The nanobody covers a patch of the target where greasy side chains sit among charged ones. The target is the phosphate import ATP-binding protein PstB 1 from Streptococcus mutans, the subunit that powers a phosphate importer by using ATP. Every structure and every binding effect described here is computed, not measured at the bench.

Target sequence: MTEPILKVNDLSVYYGKKKALHSVSIDFYPNEITSLIGPSGSGKSTLLRAINRMGDLNPEVTVTGSIIYNGHNIYSRRTDTVELRKEIGMVFQQPNPFPMTIYENVVYGLRLKGVKDKKILDEAVEKSLVGASIWDEVKDRLHDSAIGLSGGQQQRVCIARVLATSPKIILLDEPTSALDPISAGKIEDTLYGLKEKYTMLVVTRSMQQASRISNRTGFFLAGDLVEYGNTKEMFMNPQKQETEDYITGKFG
Starting nanobody, the first parent: QVQLQESGGGLVQAGGSLRLSCAASERTSNFNFMGWFRQGPGKEREFAAAIFPLGDITYYADSVKGRFTISRDNDKNTVYLQMNSLKPDDTAVYYCAAVDLGLLVAPSSAELAEYWGQGTQVTVSS

In silico complex, binder last:
């Protein structure tokens, strides 16, 4: 049996006195796409942000339980969040290109690691933009500003920027929700093509997206993980009434 | 824990200059970027200027471009904001902010900055 890459054990997350996640336990596996689905306020984005310790940015946030990565609880006092986030990349809902060229956006993380060889950087740019399914659209304008691209192009440049540093895990927080359907489809195809090489956790409200791309799906409702398992089995034969109601559109 | 401490605020007449400093508890090159945000009376906090230590690339909000200059001194763990040709509309609390190397976010997303100073008041009188 494949060992989990992340083990979440009895994780609770509070915003002040409000309990946003209720003792959630869930394991994630290497080289798979896991989708986290559910309505607004269900806790799915809260879990994703807890894995990257984004809650540390808000002093009102309290976390209990554990998240085990590489045999260590990422919430221990010894955890270096800078090093953690180098291994766990994140793609945000809103495209966030740097105010730099496309080339400089993609190589930014490599330059931070001290890579200076132009040949190495040029190869990484092409490979990463190909991996993000945008090379053919931008190969003749790599030195143009990334800010001038469409939102869908910007998001794929942001994906390429993450890929260039070879992270172990990629977290994607509603990566297509701000995009038109054509751009959303390109990103879904991109993620599907990357699933053999990367471990990806995707928060989405699109059940079609989860069904198309994911190996596993977790359904969240009101801070609880209601059901978790194989994506095809969950959509064809949900085990919980709440899951069936959500999938069939009976609540909103 | 990274700590940021601003200094150099104060009262200045319109057309005048101030230089703000932000001392960090570690080298400026340890951050993806450092920058300045400001919050005027009754307004939301807004981006003003940022510096990416890699290549010393700077980026400015349109409202301050040409008047403000951000720079850094890595040996002193300090970022500077030189503010020239100040206007009453520049009156605000100025916050230093930083984002670690592991988090690739743009400066325009103030809510995603990881570390904040306590702020320094700049008041520009007419």
């Amino acid at each position: 049996m494949t060992e989990p890459i992340l083990k979440v054990n009895d994780l609770s997350v509070y915003y002040g006195k409000k309990k946003a996640l209720h003792s959630v336990s869930i394991d994630f596996y290497p080289n798979e796409i896991t989708s986290l689905i559910g309505p607004s306020g269900s806790g799915k984005s809260t879990l994703l942000r807890a894995i990257n310790r984004m809650g540390d940015l808000n002093p009102e946030v309290t976390v209990t339980g554990s998240i085990i990565y590489n045999g260590h609880n990422i919430y221990s006092r010894r955890t270096d969040t800078v090093e953690l986030r180098k291994e766990i990349g994140m793609v945000f809902q809103q495209p966030n290109p740097f105010p730099m060229t496309i080339y400089e956006n993609v190589v930014y993380g490599l330059r931070l690691k001290g890579v200076k060889d132009k040949k190495i950087l040029d190869e990484a740019v092409e490979k990463s933009l190909v991996g993000a399914s945008i090379w053919d659209e931008v190969k003749d304008r790599l030195h143009d500003s990334a800010i001038g691209l469409s939102g869908g192009q910007q998001q794929r440049v942001c994906i390429a920027r993450v890929l260039a540093t070879s992270p172990k895990i990629i977290l994607l927080d509603e990566p297509t929700s701000a995009l038109d359907p054509i751009s959303a489809g390109k990103i879904e195809d991109t993620l599907y093509g990357l699933k053999e090489k990367y471990t990806m956790l995707v928060v989405t409200r699109s059940m079609q997206q989860a069904s198309r791309i994911s190996n596993r799906t977790g359904f969240f409702l009101a801070g609880d993980l209601v059901e978790y398992g194989n994506t095809k089995e969950m959509f064809m034969n949900p085990q919980k009434q709440e899951t069936e109601d959500y999938i069939t559109g009976k609540f909103g | 824990q990274v700590q940021l401490q601003e200094s150099g605020g104060g009262l200045v007449q319109a057309g005048g200059s101030l230089r703000l400093s932000c001392a960090a508890s570690e080298r400026t090159s340890n951050f993806n970027f450092m920058g300045w945000f400001r919050q005027g009376p009754g307004k939301e906090r807004e981006f003003a200027a940022a510096i990416f230590p890699l290549g010393d690339i700077t980026y400015y909000a349109d409202s301050v471009k040409g008047r403000f200059t951000i720079s850094r001194d890595n040996d002193k763990n300090t970022v500077y904001l030189q503010m020239n040709s100040l206007k009453p509309d520049d009156t605000a609390v100025y916050y230093c902010a930083a984002v670690d190397l592991g988090l690739l976010v743009a400066p325009s997303s103030a809510e995603l900055a990881e570390y904040w100073g306590q702020g320094t008041q700049v008041t520009v009188s007419s």

Numbering simply counts along each chain. On the target, Phe92, Phe98, Pro99, Met100, Tyr108 and Leu112 offer greasy or aromatic surface, while Arg85, Lys86, Arg111 and Arg161 bring positive charge. In the starting model, the binder's CDR1 residue Asn32 hydrogen-bonds to target Tyr108. Its CDR2 residues Phe52 and Leu54 also lie against that tyrosine, and CDR3 supplies a run of greasy contacts plus a salt bridge from binder Glu114 to target Arg85. Each candidate below makes one replacement in the current parent.

## Candidate 1: L101F

Problem: Indicate whether L101F, in CDR3, raises, lowers, or preserves predicted binding to the target.

Solution: It lowers it, by prediction, and the parent stays. Binder Leu101 rests on target Leu112 in the parent. With Phe101 the modelling gives no placement to rely on, so there are no new contacts to read. One possible reason is that the bulkier ring fits poorly here.

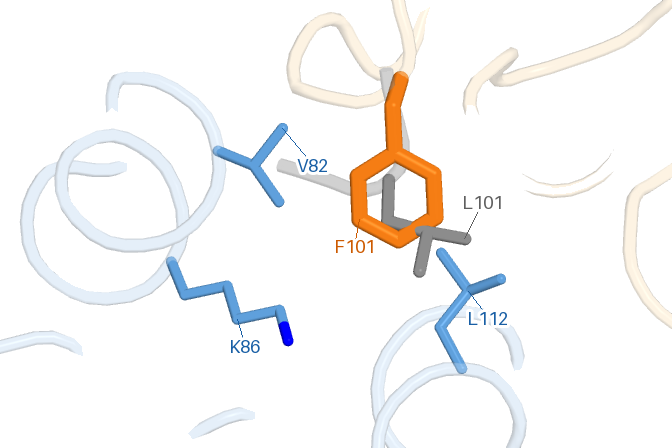
Close-up of L101F with target Val82, Lys86 and Leu112; the old side chain is gray, the new one orange and the target's residues blue. In every panel, a dashed line is a polar contact in that particular model; the text goes by what most predictions agree on, which may be fewer bonds.

## Candidate 2: V105P

Problem: Which direction does the predicted affinity for the target move with V105P, also in CDR3?

Solution: Downward, so the parent is kept. Binder Val105 touches target Phe92, one greasy side chain against another. The model of the Pro105 version is too uncertain to show what replaces that contact, and the cause remains open.

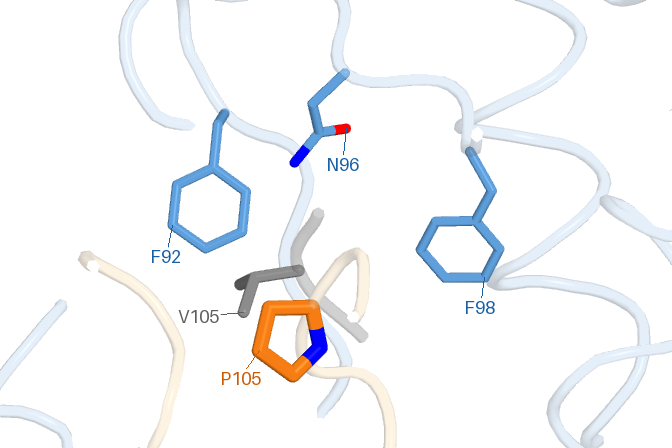
Close-up of V105P with target Phe92, Asn96 and Phe98.

## Candidate 3: L104I

Problem: Does L104I, a swap between two greasy CDR3 side chains of equal size, reduce the binder's predicted affinity for the target?

Solution: Yes, the prediction is that it reduces it, and the parent is unchanged. Binder Leu104 lies against target Phe98, Tyr108 and Arg161. Ile104 keeps the greasy character but has a different shape, which may matter. Without a dependable pose for the candidate, the contacts cannot settle it.

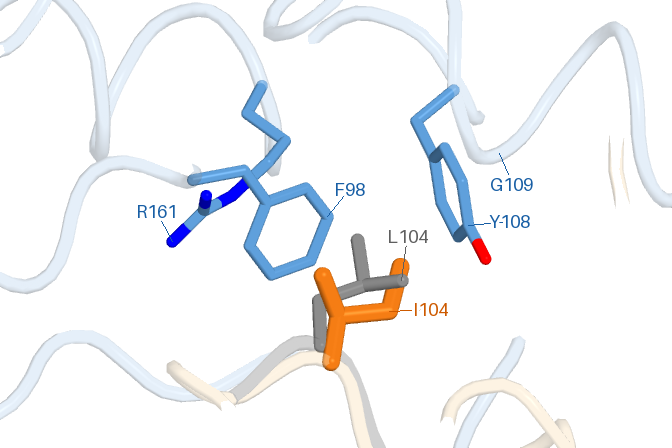
Close-up of L104I with target Phe98, Tyr108, Gly109 and Arg161.

## Candidate 4: G102F

Problem: With respect to the target, is the G102F variant, which puts an aromatic ring where CDR3 had no side chain, predicted to bind more tightly than the parent?

Solution: Yes, far more tightly by prediction, and it becomes the new parent. Gly102 makes only marginal contact with target Val82 and Arg85. Phe102 reaches target Phe98, Gly109, Leu112 and Arg161, probably because a large aromatic side chain can cover surface that glycine cannot.

The binder also shifts. Its Phe31 gains target Val82, Lys86 and Leu112, while Asn32 gives up its backbone hydrogen bond and packing to target Tyr108. The gain therefore belongs to the whole rearrangement, not to the new ring's contacts alone.

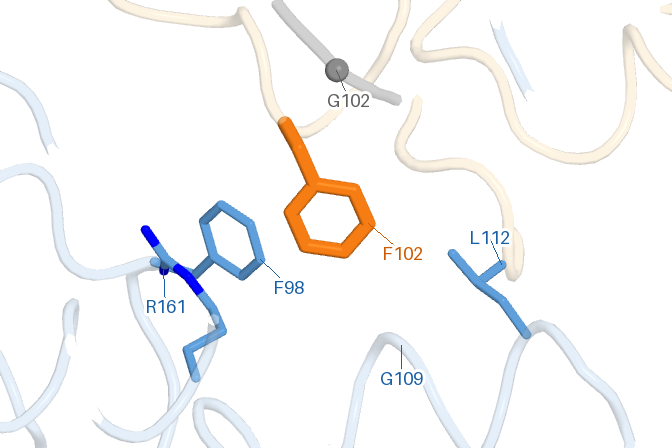
Close-up of G102F, the old binder laid onto the new pose, with target Phe98, Gly109, Leu112 and Arg161.

## Candidate 5: L101R

Problem: Does L101R, which brings a positive charge into CDR3, reduce predicted binding to the target?

Solution: Yes, it is expected to reduce it, and the parent stays. In the shifted parent, binder Leu101 lies against target Phe98 and Tyr108. Arg101 instead packs on target Leu112 and hydrogen-bonds to that residue's backbone. The pose moves again: binder Asn32 recovers its hydrogen bonds to target Tyr108, but Phe31 loses Val82, Lys86 and Leu112. A charged side chain is likely a poor substitute for a greasy one beside Phe98 and Tyr108.

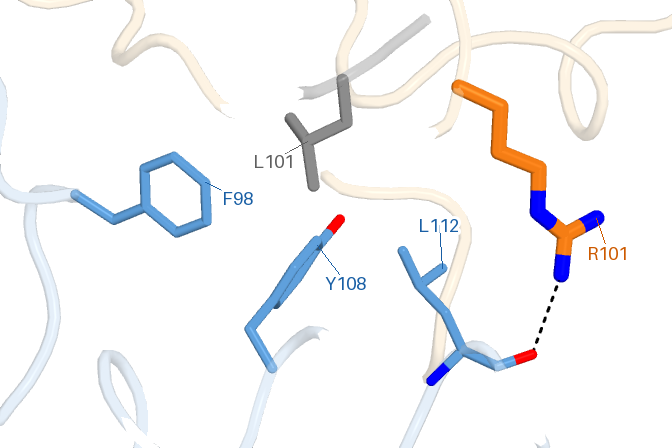
Close-up of L101R with target Phe98, Tyr108 and Leu112.

## Candidate 6: G55P

Problem: Were the binder to carry G55P, in CDR2, how would it be predicted to fare against the target relative to the parent?

Solution: Likely far worse, so the parent is retained. Gly55 has no lasting contact with the target, and Pro55 only grazes target Glu104. The larger change is elsewhere, as the pose shifts and binder Phe31 loses target Val82, Lys86 and Leu112. Proline is more rigid than glycine, so the replacement may disturb the loop rather than a direct contact.

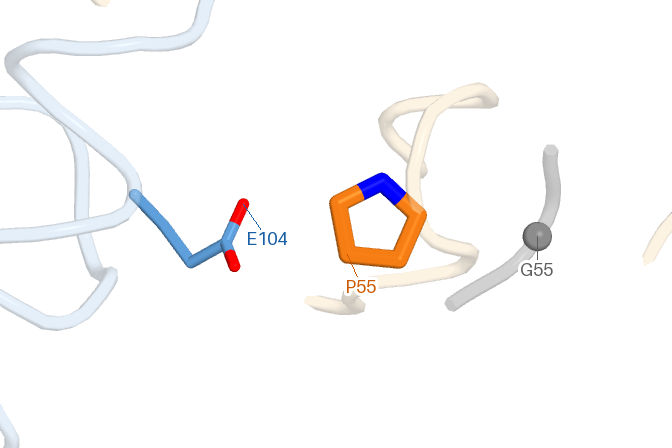
Close-up of G55P, the old binder laid onto the new pose, with target Glu104.

## Candidate 7: F102L

Problem: Indicate whether F102L, which trades the CDR3 ring for a smaller greasy side chain, raises, lowers, or preserves predicted binding to the target.

Solution: It lowers it greatly, according to the prediction, and the parent keeps Phe102. That ring touches target Phe98, Gly109, Leu112 and Arg161. Leu102 is still greasy but smaller and not aromatic, which suggests that greasiness alone is not enough here. The candidate's own pose is too unsure to show which contacts survive.

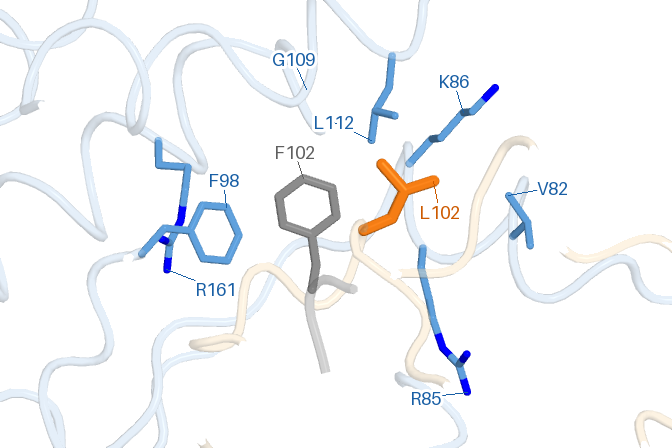
Close-up of F102L with target Val82, Arg85, Lys86, Phe98, Gly109, Leu112 and Arg161.

## Candidate 8: N32L

Problem: Which direction does the predicted affinity for the target move with N32L, a polar-to-greasy replacement in CDR1?

Solution: Upward, and Leu32 is carried forward in a new parent. Since the earlier shift, binder Asn32 has made only slight contact with target Val82. Leu32 packs against that valine, a natural pairing of greasy side chains that may explain the gain. Nearby, binder Thr28 picks up target Glu83 and Phe31 picks up Lys113. The salt bridge between binder Asp100 and target Arg85 is lost, yet the predicted balance is still favorable.

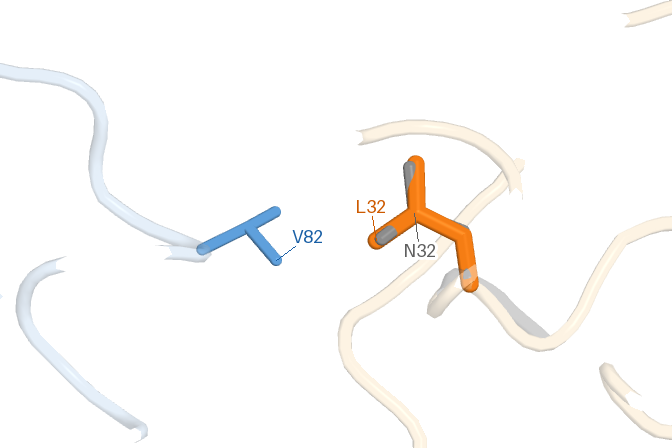
Close-up of N32L with target Val82.

## Candidate 9: L101P

Problem: Does L101P, in CDR3, reduce the binder's predicted affinity for the target?

Solution: Yes, by a large margin in the prediction, and the parent stands. Binder Leu101 packs on target Phe98 and Tyr108, whereas Pro101 packs on Tyr108 and Leu112. Binder Asp56 gains a salt bridge with target Arg111, but contacts vanish elsewhere: Thr28 with Glu83, Phe31 with Lys113, and Ile57 with Pro99. Proline's rigidity may be what unsettles these distant contacts.

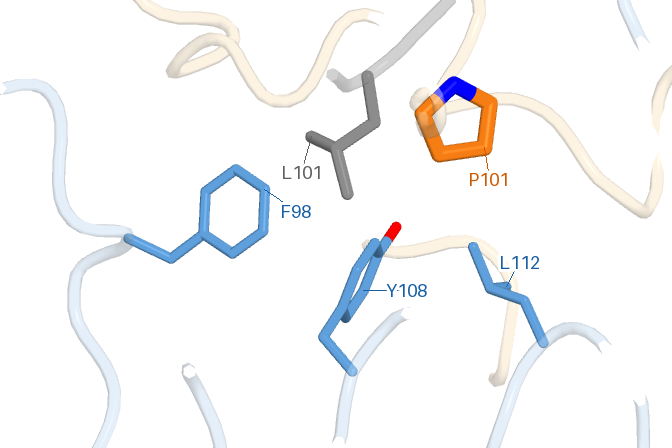
Close-up of L101P with target Phe98, Tyr108 and Leu112.

## Candidate 10: L103M

Problem: With respect to the target, is the L103M variant, another CDR3 replacement, predicted to bind more tightly than the parent?

Solution: No, predicted binding is essentially unchanged, and the parent is kept. Binder Leu103 packs on target Leu57 and Arg85, and Met103 keeps only the Arg85 contact. Both side chains are greasy and similar in size, which may be why the swap is tolerated.

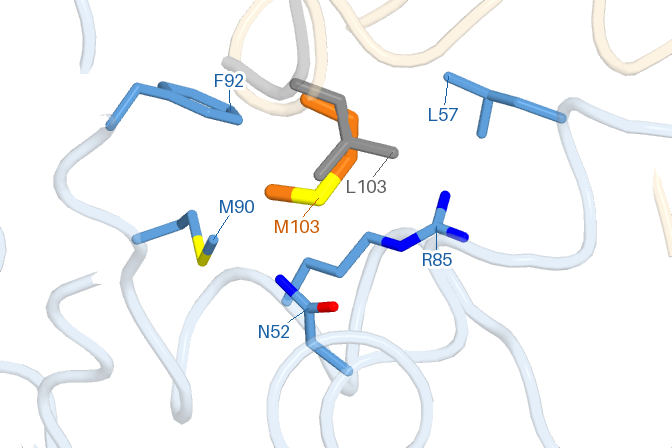
Close-up of L103M with target Asn52, Leu57, Arg85, Met90 and Phe92.

## Candidate 11: G55P

Problem: Does G55P, now tested in the parent that carries both Phe102 and Leu32, reduce predicted binding to the target?

Solution: Yes, it reduces it greatly by prediction, and Gly55 stays. The glycine again has no steady partner on the target, and this time the candidate has no reliable pose. The contacts give no direct explanation, although a stiffer CDR2 loop remains a plausible one.

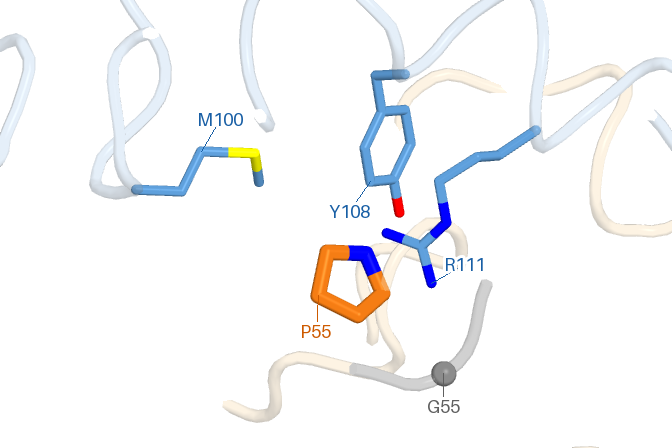
Close-up of G55P, the variant laid onto the earlier design's pose, with target Met100, Tyr108 and Arg111.

## Candidate 12: E114T

Problem: Were the binder to carry E114T, which removes a negative charge from CDR3, how would it be predicted to fare against the target relative to the parent?

Solution: Likely far worse, so the parent remains. Binder Glu114 forms a salt bridge with target Arg85 and packs on Asp56 and Leu57, despite sitting near the like charge of that aspartate. Thr114 keeps only Leu57. Losing the opposite-charge pairing with Arg85 probably outweighs any relief from the repulsion.

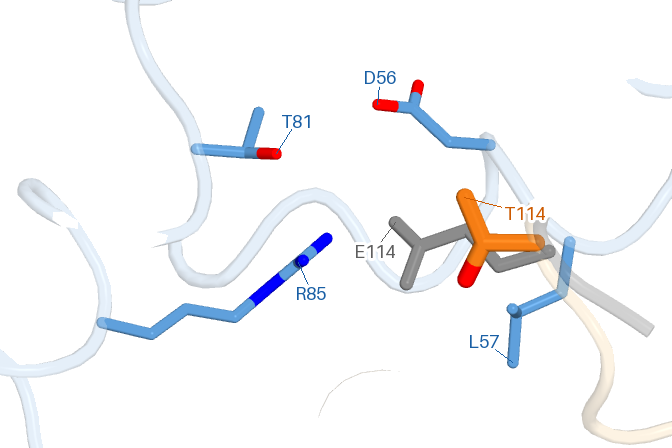
Close-up of E114T with target Asp56, Leu57, Thr81 and Arg85.

## Candidate 13: I57S

Problem: Indicate whether I57S, a greasy-to-polar replacement in CDR2, raises, lowers, or preserves predicted binding to the target.

Solution: It is predicted to lower it greatly, and the parent is unchanged. Binder Ile57 packs on target Pro99 and Met100, while Ser57 holds no steady contact. The pose shifts, with Leu32 moving onto target Phe98 and Tyr108 as Thr28 and Phe31 lose Val82. A small polar side chain likely cannot fill the greasy role of isoleucine.

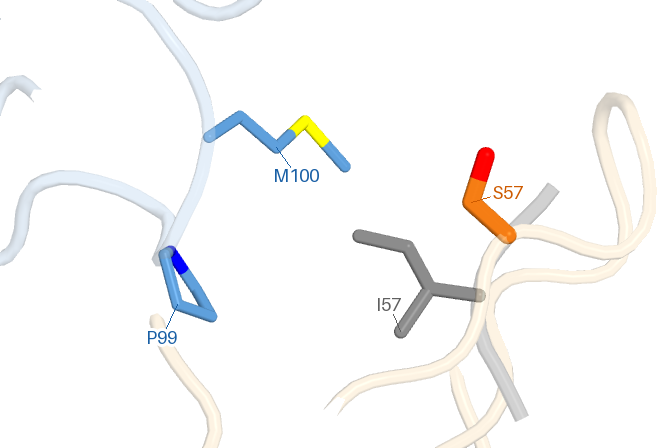
Close-up of I57S with target Pro99 and Met100.

## Candidate 14: A113Q

Problem: Which direction does the predicted affinity for the target move with A113Q, a larger and more polar CDR3 side chain?

Solution: Sharply downward, and Ala113 stays in the parent. This alanine makes only faint contact with target Leu57. The Gln113 version lacks a trustworthy pose, so the loss goes unexplained by contacts, though added bulk and polarity may suit this spot badly.

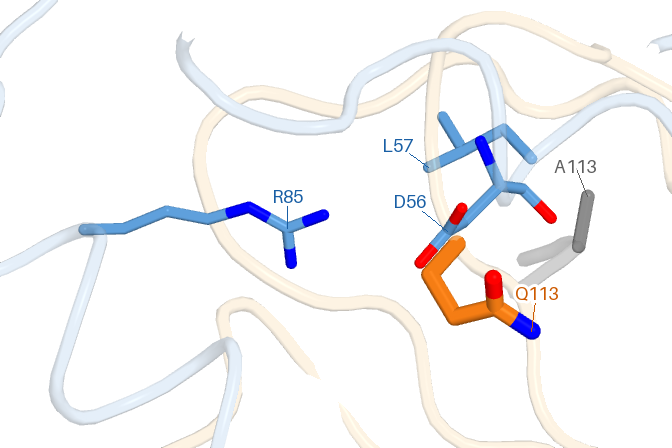
Close-up of A113Q, the variant laid onto the earlier design's pose, with target Asp56, Leu57 and Arg85.

## Candidate 15: L54V

Problem: Does L54V, which trims a greasy CDR2 side chain, reduce the binder's predicted affinity for the target?

Solution: Yes, and the predicted drop is large, so the parent holds. Val54 still packs on target Tyr108, Arg111 and Leu112, as Leu54 does, but the backbone hydrogen bond from this position to Tyr108 is gone. The pose also shifts, costing binder Thr28 and Phe31 their contacts with Val82. The shorter side chain may fill the site less well.

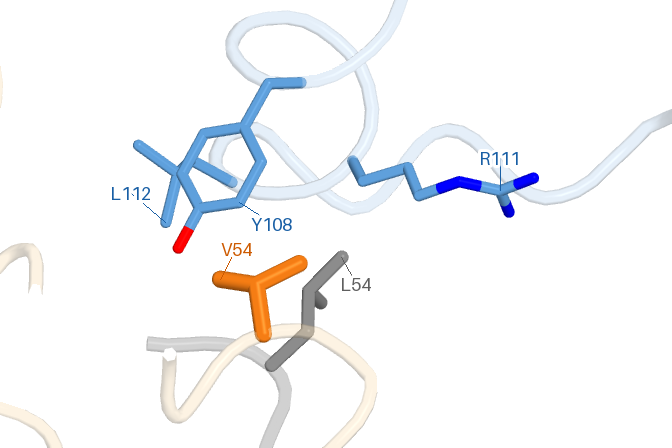
Close-up of L54V with target Tyr108, Arg111 and Leu112.

## Candidate 16: L103P

Problem: With respect to the target, is the L103P variant, at a CDR3 position already tested with methionine, predicted to bind more tightly than the parent?

Solution: No; predicted binding is far weaker, and Leu103 is retained. Its contacts with target Leu57 and Arg85 disappear, leaving Pro103 without a steady partner. Binder Asp100 regains its salt bridge with Arg85, but Thr28 and Phe31 lose contacts. Methionine keeps a flexible greasy chain here and proline does not, a likely reason for the contrast.

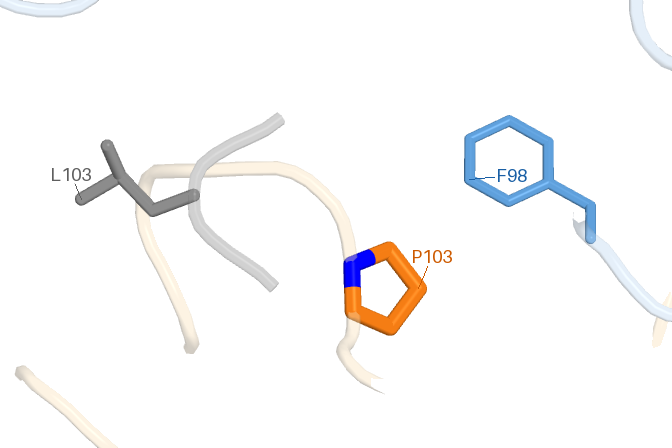
Close-up of L103P, the old binder laid onto the new pose, with target Phe98.

## Candidate 17: D100S

Problem: Does D100S, which removes a negative charge from CDR3, reduce predicted binding to the target?

Solution: Yes, it is predicted to reduce it, and the parent stays. Binder Asp100 packs on target Arg85, while Ser100 scarcely meets it. Phe102 also loses target Phe98, Leu112 and Arg161. An uncharged serine probably suits the positive arginine less well than aspartate does.

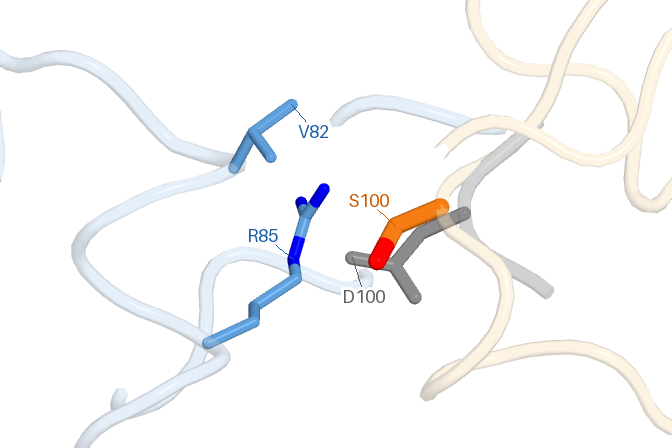
Close-up of D100S with target Val82 and Arg85.

## The overall best

The best design is the parent that carries G102F and N32L, and it is predicted to bind far more tightly than the starting nanobody.

Final nanobody: QVQLQESGGGLVQAGGSLRLSCAASERTSNFLFMGWFRQGPGKEREFAAAIFPLGDITYYADSVKGRFTISRDNDKNTVYLQMNSLKPDDTAVYYCAAVDLFLLVAPSSAELAEYWGQGTQVTVSS

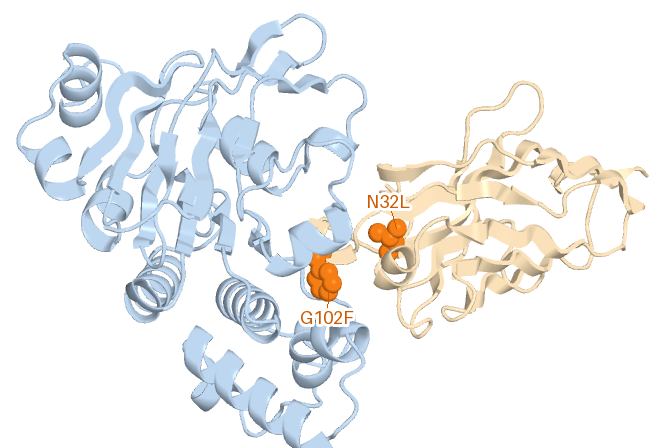
The whole final complex, with the target pale blue, the binder pale orange, and the side chains that differ from the start shown as orange spheres.

## What this target wants from a binder

The predictions favor a large aromatic side chain at binder position 102, facing target Phe98, Leu112 and Arg161. Glycine and leucine both fare far worse there. At position 32 they favor leucine over asparagine, against target Val82, once the binder has settled into its shifted pose.

Greasy side chains also carry much of the surrounding interface. Leu54 and Ile57 in CDR2 serve target Tyr108, Leu112, Pro99 and Met100, and neither trimming the first nor making the second polar is favored. Leu101 outperforms phenylalanine, arginine and proline, though phenylalanine was tried only in the starting design. Position 103 accepts leucine or methionine but not proline. Leu104 and Val105 also look worth keeping, with less certainty, since each was tested once, before the pose shifted.

Negative charge is favored near target Arg85, from Glu114 above all and from Asp100 to a lesser degree. Small residues are best left at positions 55 and 113, even though they touch little. Proline is worth avoiding at 55, 101, 103 and 105, where every trial of it is predicted to weaken binding.